# Substitutions in a nanobody against a DUF3870 domain

Our target is a DUF3870 domain-containing protein from Bacillota.

Target sequence: MEKHYPADAIFVTGVAKVSREDVINTLYGTFTLSLVIDRKTGLILHCSANMIMADTIAFLQDILIGKNLLTDMDPMVRELRSRFLALSQKAVIAALKDAQNHYLTVYPKGV

Starting nanobody, numbered sequentially along the chain: QVQLQESGGGLVQAGGSLRLSCAVSGITISDYYMYWYRQAPGKQRELVAIIKPSGGTSYADSAKGRFTISRDNTKNTVYLQMDNLKPEDTAVYYCNAFNNDGNYWGQGTQVTVSS

Folding the sequences together gives this model.
């Protein structure tokens, strides 16, 4: 299968430490959230993470895709806290905020 | 073989409406994130709308209040209802399907809005 992103899309990552009990720590040492952002709008087009279970990644995608990385942080965090009841929850939230910071370092005024 | 075929584009006067269709074969659209993008001449392609597997929708600011994404799972078809069209909506509109298994694009349909 071929994977192509629009030319104006950008790739942003956020990272966070995970608990010692999480399998992510055993396999990778660090949690990584990968985002593809529509540069014109700030909307999250795609996302993935270094997680073993595809259903877990799909659930994160359902929460995050279509949200605006710049203006929707609070509702994304609220939805993660209420619906993503996993050991990695805090790591996902931290990585999402880290990704926003990386984006704003390059584009300080947003879109 | 996966195919996305857009239709319903054409010439329309400002203030008018169009309904775009994206007929899909080879995948089940309710398993995919479905997108409409557009690209005007000399500009970069931009997102217009998203419909999620769950049925939830999101819109770019330029589309909010005027455009509606929808789907008919029995026809395996995604729609974009475009109302109150403006000359700046002139573009080729592309349908896109994404999930962890694949990322597929249609060939595009031209929408031209005259003033």
């Amino acid at each position: 299968m071929e994977k192509h992103y629009p030319a104006d899309a950008i790739f942003v990552t956020g990272v966070a430490k995970v608990s010692r009990e999480d399998v992510i720590n055993t396999l990778y040492g660090t949690f990584t959230l990968s985002l593809v952002i529509d540069r014109k709008t700030g909307l999250i087009l795609h996302c993935s993470a270094n997680m073993i279970m595809a259903d877990t990644i799909a659930f994160l995608q359902d929460i995050l895709i279509g949200k605006n990385l710049l203006t929707d942080m609070d509702p994304m965090v609220r939805e993660l806290r209420s619906r993503f009841l996993a050991l990695s929850q805090k790591a996902v939230i931290a990585a999402l905020k880290d990704a926003q910071n990386h984006y704003l370092t390059v584009y300080p005024k947003g879109v | 073989q996966v195919q996305l075929q857009e239709s319903g584009g054409g010439l329309v006067q400002a203030g008018g409406s169009l309904r775009l269709s994206c007929a899909v074969s080879g995948i089940t659209i309710s398993d995919y994130y479905m997108y409409w993008y557009r690209q005007a001449p000399g500009k970069q392609r931009e997102l217009v709308a998203i419909i999620k597997p769950s049925g939830g929708t999101s819109y770019a600011d330029s589309a909010k209040g005027r455009f509606t994404i929808s789907r008919d799972n029995t026809k395996n078809t995604v729609y974009l209802q475009m109302d109150n069209l403006k000359p700046e909506d002139t573009a080729v509109y592309y349908c896109n399907a994404f999930n962890n298994d694949g990322n597929y694009w249609g060939q595009g349909t031209q929408v031209t809005v005259s003033s």

Every structure and outcome we discuss is a computed prediction, with no experiment to confirm it.

## Step 1: N103K

Predicted affinity following N103K turns out about the same. In the binder's CDR3, Asn103 hydrogen-bonds to the backbone of target His4. Lysine gives up that bond and lays its longer chain against His4 and Tyr5, so the trade may simply be even. The starting design remains our baseline, the design that each substitution is made on and compared with.

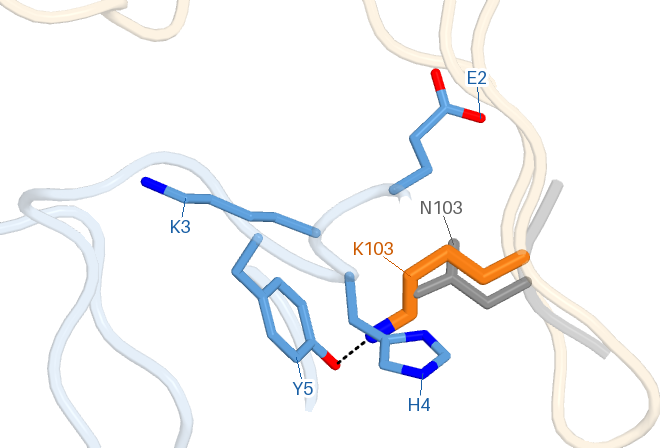
N103K near target Glu2, Lys3, His4 and Tyr5, with the old side chain in gray, the new one in orange and target residues in blue. Throughout, dashed lines are the polar contacts of just the one model drawn; only those that persist from model to model count as bonds in the text.

## Step 2: N100Y

With N100Y, the modelled interface is likely worse than the baseline's. Asn100, also in CDR3, hydrogen-bonds to Gln61 on a target helix. With tyrosine, the complex can no longer be placed reliably. Perhaps a large ring cannot stand in for a compact amide here. We keep Asn100.

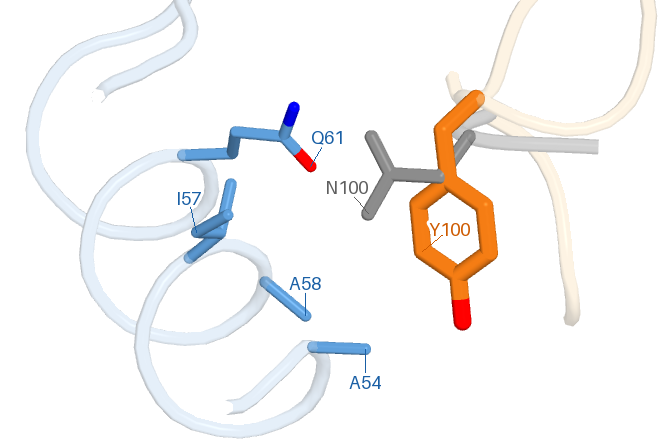
N100Y with target Ala54, Ile57, Ala58 and Gln61.

## Step 3: K52A

The binder with K52A is predicted to underperform the baseline. Lys52, in CDR2, hydrogen-bonds to the backbone of target Asp62 and Ile65, but also sits near the positive charge of target Lys67. Alanine removes both the charge and the bonding group, and the binding geometry becomes uncertain. Those bonds seem to be worth more than any repulsion costs, and Lys52 stays.

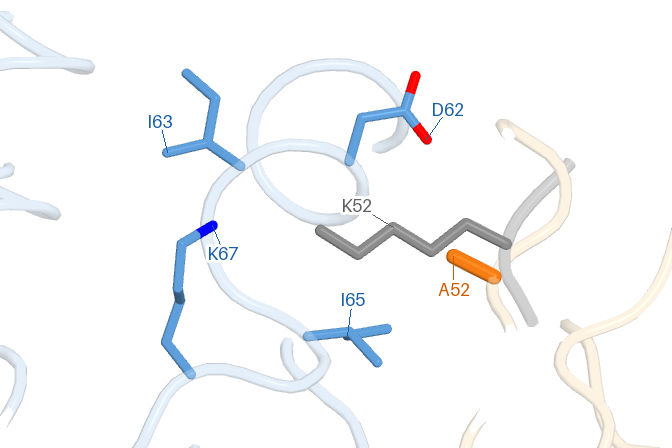
K52A with target Asp62, Ile63, Ile65 and Lys67.

## Step 4: N103E

Following N103E, predicted binding is reduced. Asparagine's amide can both donate and accept hydrogen bonds, and it engages the backbone of target His4. Glutamate is longer, negatively charged and normally only an acceptor. It may suit this site poorly, but with no dependable arrangement of the complex we cannot confirm that. The baseline holds.

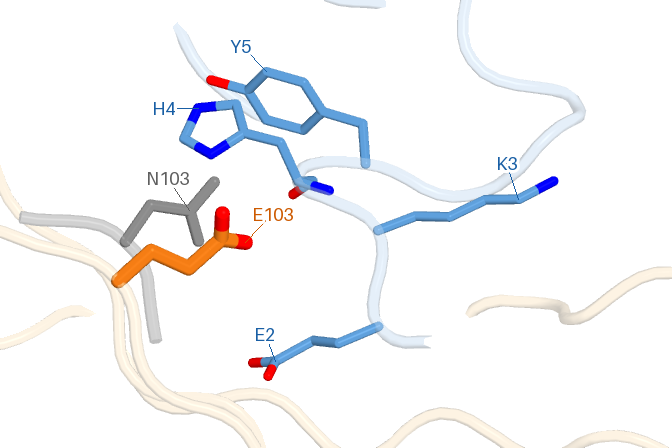
N103E with target Glu2, Lys3, His4 and Tyr5.

## Step 5: S58V

Predicted binding by the S58V variant surpasses that of the baseline. Ser58, in CDR2, rests against Gly66 in a target loop and hydrogen-bonds to its backbone. Valine loses the bond and keeps the packing. Because glycine has no side chain, a small branched hydrophobe may cover this spot better than serine does. S58V becomes our baseline.

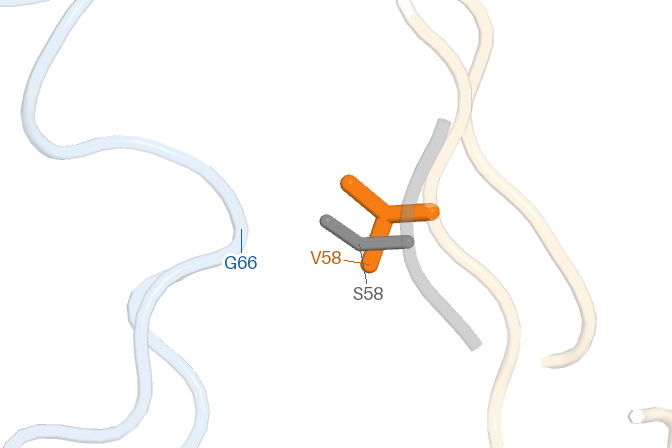
S58V with target Gly66.

## Step 6: Y35E

Computed affinity following Y35E turns out lower. Tyr35, in CDR1, hydrogen-bonds to the backbone of Leu45 on a target strand, whereas glutamate finds no lasting partner. Two other contacts disappear as well: binder Tyr33 against target Gln61, and binder Trp105 against target Pro6. This suggests that Tyr35 helps seat the wider interface, and we retain it.

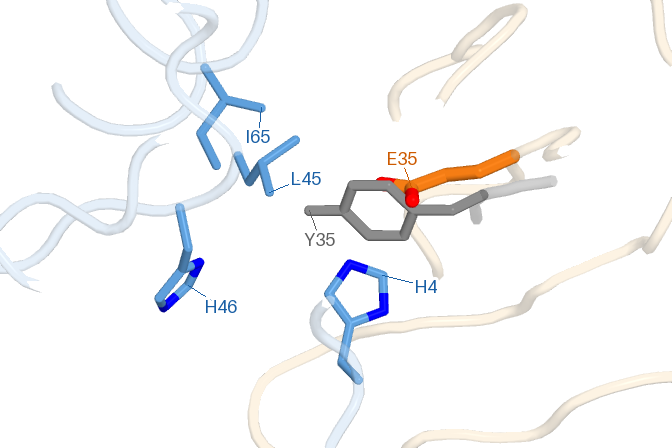
Y35E with target His4, Leu45, His46 and Ile65.

## Step 7: N103Y

For N103Y, we get a predicted interface that is likely poorer than the baseline's. Like asparagine, tyrosine hydrogen-bonds to the backbone of target His4, and it adds packing against Lys3, His4 and Tyr5. The contacts don't explain the loss, a reminder that touching more of the target need not help. Asn103 stays.

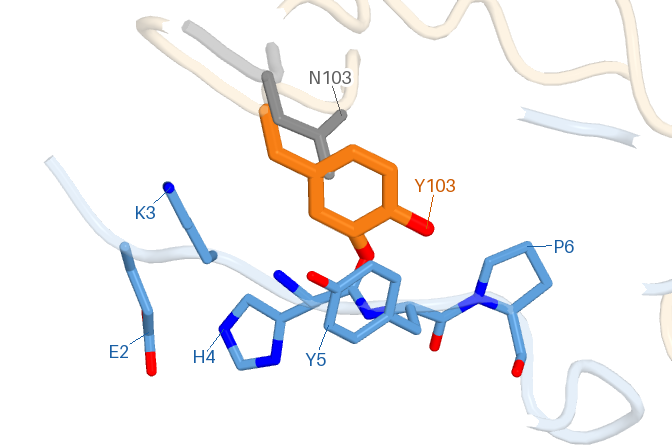
N103Y with target Glu2, Lys3, His4, Tyr5 and Pro6.

## Step 8: Y35N

The binder with Y35N is expected to fall far short of the baseline. Tyrosine's bond to the backbone of target Leu45 is gone, and asparagine makes no consistent contact in its place. Binder Phe98 also comes away from target Tyr5. An amide can form hydrogen bonds, but this one is probably too short to span the gap. We discard it.

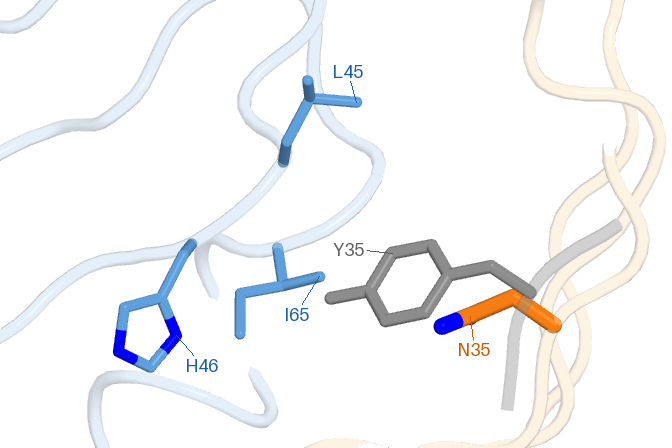
Y35N with target Leu45, His46 and Ile65.

## Step 9: N103R

Following N103R, modelled binding is weaker. Where asparagine bonds to the backbone of target His4, arginine both hydrogen-bonds to and packs against His4 and Tyr5. Again the contacts offer no clear reason for the decline. Nor can we simply blame length or positive charge, since lysine was tolerated in the starting design. The baseline is unchanged.

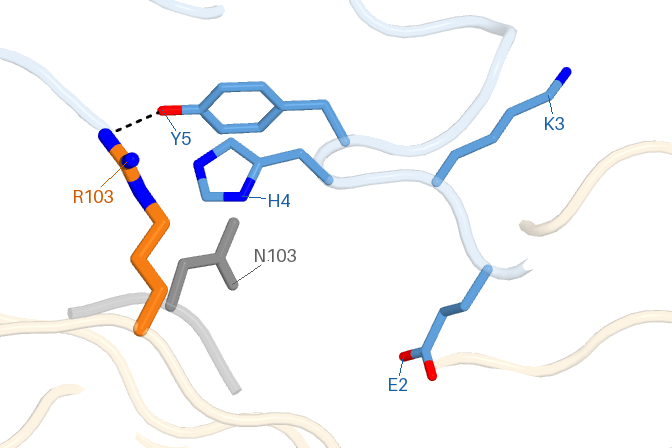
N103R with target Glu2, Lys3, His4 and Tyr5.

## Step 10: N100Y

Predicted binding by the N100Y variant, now made alongside Val58, trails the baseline by a wide margin. The substitution removes the asparagine that bonds to target Gln61, and once more no trustworthy complex emerges. Seeing this in two backgrounds strengthens the inference that tyrosine fits badly here, although we cannot separate the added bulk from the lost amide. We keep Asn100.

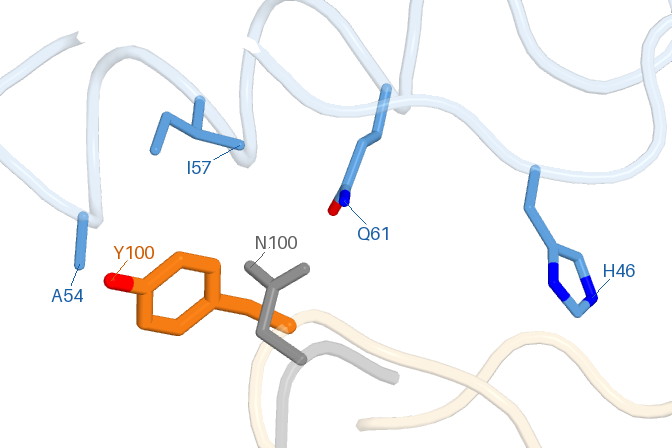
N100Y with target His46, Ala54, Ile57 and Gln61.

## Step 11: Y35F

Predicted affinity following Y35F turns out much lower. Phenylalanine keeps the ring and removes only the hydroxyl, so the hydrogen bond to the backbone of target Leu45 gives way to a glancing touch. Taken with glutamate and asparagine, this suggests that position 35 needs a hydrogen-bond donor held at tyrosine's full reach. Tyr35 remains.

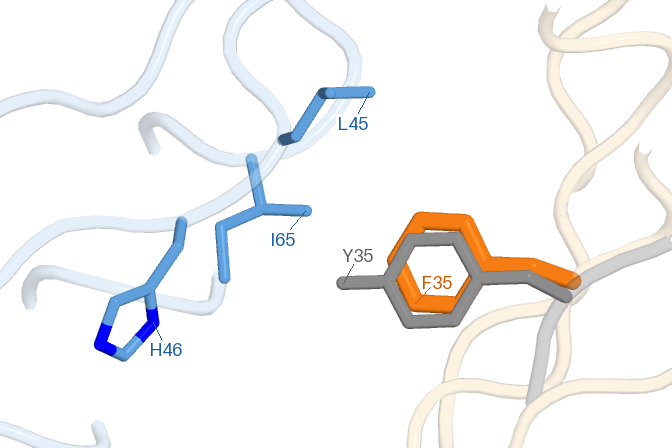
Y35F with target Leu45, His46 and Ile65.

## Step 12: Y104R

With Y104R, the computed interface is likely about as good as the baseline's. Tyr104, in CDR3, lay against target Met1 in the starting design, but has no persistent contact in the current baseline. Arginine only brushes target Glu2, apparently too lightly for the opposite charges to help. We do not carry it forward.

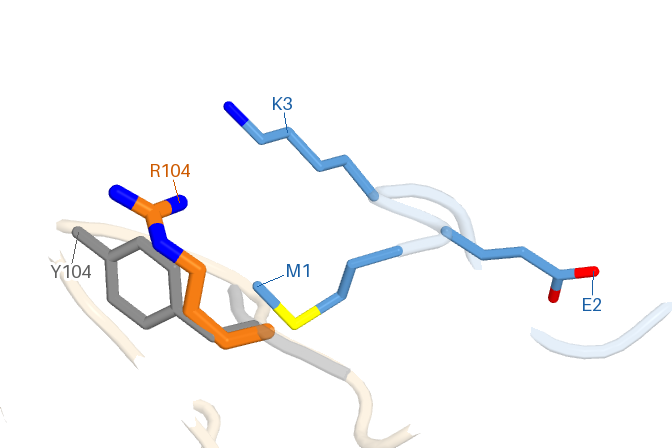
Y104R with target Met1, Glu2 and Lys3.

## Step 13: Y33E

The binder with Y33E is predicted to do far worse than the baseline. Tyr33, in CDR1, packs against target Gln61 and Ile65 and hydrogen-bonds to the backbone of Gln61 and Asp62. With glutamate, the binder has no convincing placement. Losing the ring is one plausible cause, and bringing a negative charge near Asp62 is another. We set it aside.

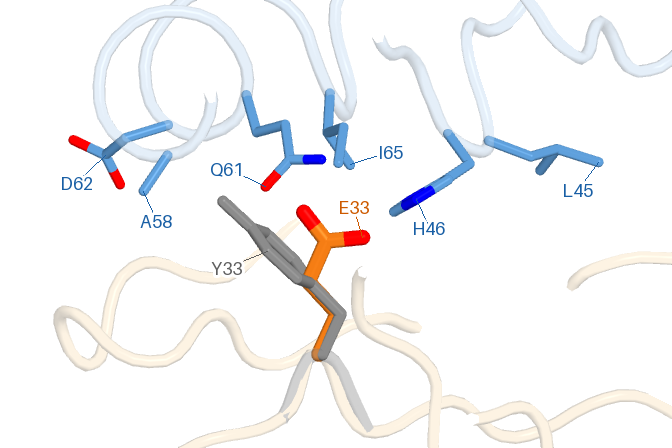
Y33E, with the variant laid onto the earlier design's pose, near target Leu45, His46, Ala58, Gln61, Asp62 and Ile65.

## Step 14: Y104F

Following Y104F, predicted binding is essentially unaltered. The tyrosine has no firm hold on the target, and phenylalanine merely grazes target Glu2. With a charged chain and a nonpolar ring giving the same result, position 104 looks peripheral. The baseline keeps its tyrosine.

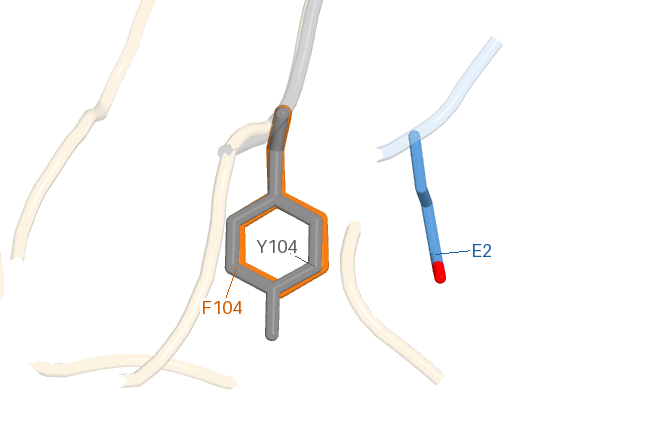
Y104F with target Glu2.

## Step 15: Y33F

Modelled binding by the Y33F variant exceeds that of the baseline. Phenylalanine gives up tyrosine's hydrogen bonds to the backbone of target Gln61 and Asp62, and packs against Gln61, Asp62 and Ile65. So the ring appears to be what matters, and the hydroxyl's bonds may not repay the cost of taking it out of water. Notice that the same chemical change was very costly at position 35. Our baseline becomes S58V/Y33F.

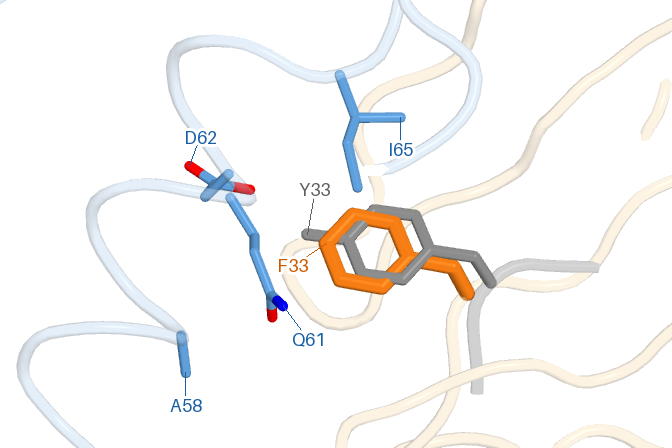
Y33F with target Ala58, Gln61, Asp62 and Ile65.

## Step 16: F98W

Predicted affinity following F98W turns out higher. Phe98, in CDR3, packs against target Tyr5 and His46. Tryptophan leaves Tyr5, keeps the packing on His46, adds a hydrogen bond to it, and reaches Gln61 and Ile65. Elsewhere, binder Trp105 gains contact with target Lys3, while binder Phe33 loses contact with Asp62. The larger ring, with its NH donor, probably helps by bridging the target's strand and helix. We carry F98W forward.

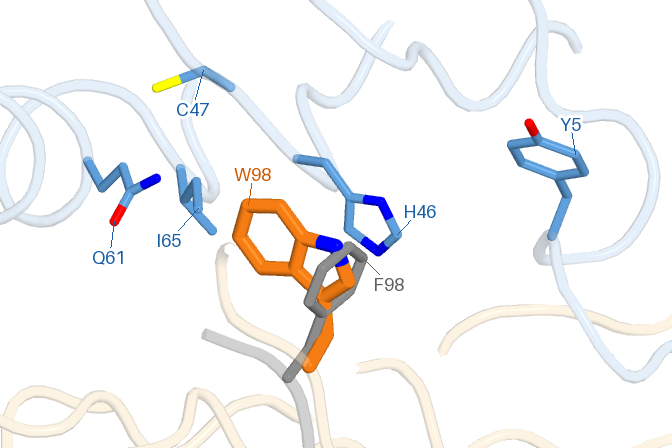
F98W with target Tyr5, His46, Cys47, Gln61 and Ile65.

## The resulting design: Y33F/S58V/F98W

The best design overall carries these three substitutions. It is predicted to bind far better than the starting nanobody, and its interface is modelled with confidence.

Final sequence: QVQLQESGGGLVQAGGSLRLSCAVSGITISDYFMYWYRQAPGKQRELVAIIKPSGGTVYADSAKGRFTISRDNTKNTVYLQMDNLKPEDTAVYYCNAWNNDGNYWGQGTQVTVSS

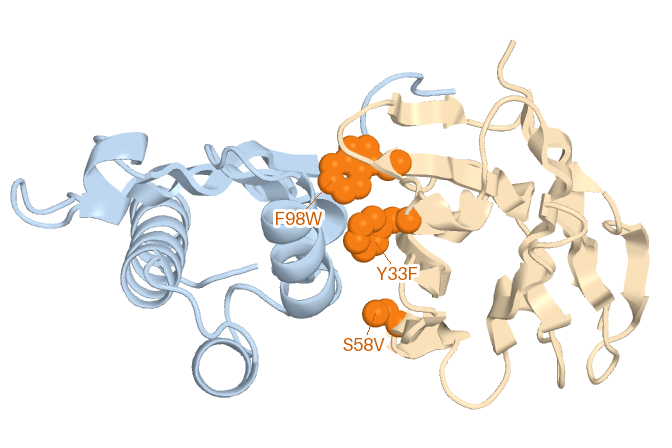
The whole final complex, with the target in pale blue, the binder in pale orange and the side chains that differ from the start as orange spheres.

## What this target wants from a binder

The predictions favor aromatic packing over target Gln61 and Ile65, supplied by phenylalanine at binder position 33 and tryptophan at 98, which also bonds to target His46. At binder position 58, they favor valine over serine for covering target Gly66.

They also favor keeping several polar anchors on the binder: Tyr35 for the backbone of target Leu45, Lys52 for the backbone of Asp62 and Ile65, and Asn100 for Gln61. At 103, asparagine bonds to the target's His4 backbone, and only lysine matched it among the alternatives tried. Position 104 seems tolerant. Binder Ser54 and the framework residues Tyr37, Gln44, Leu47 and Trp105 also touch the target, but their preferences are untested.

On these predictions, we should avoid glutamate at 33, 35 or 103, shortening the side chains at 35 or 52, removing the Tyr35 hydroxyl, tyrosine at 100 or 103, and arginine at 103. Each hydrogen bond has to be judged in its own setting: the modelled interface improves when those at 33 and 58 are given up, and suffers whenever the one at 35 is lost.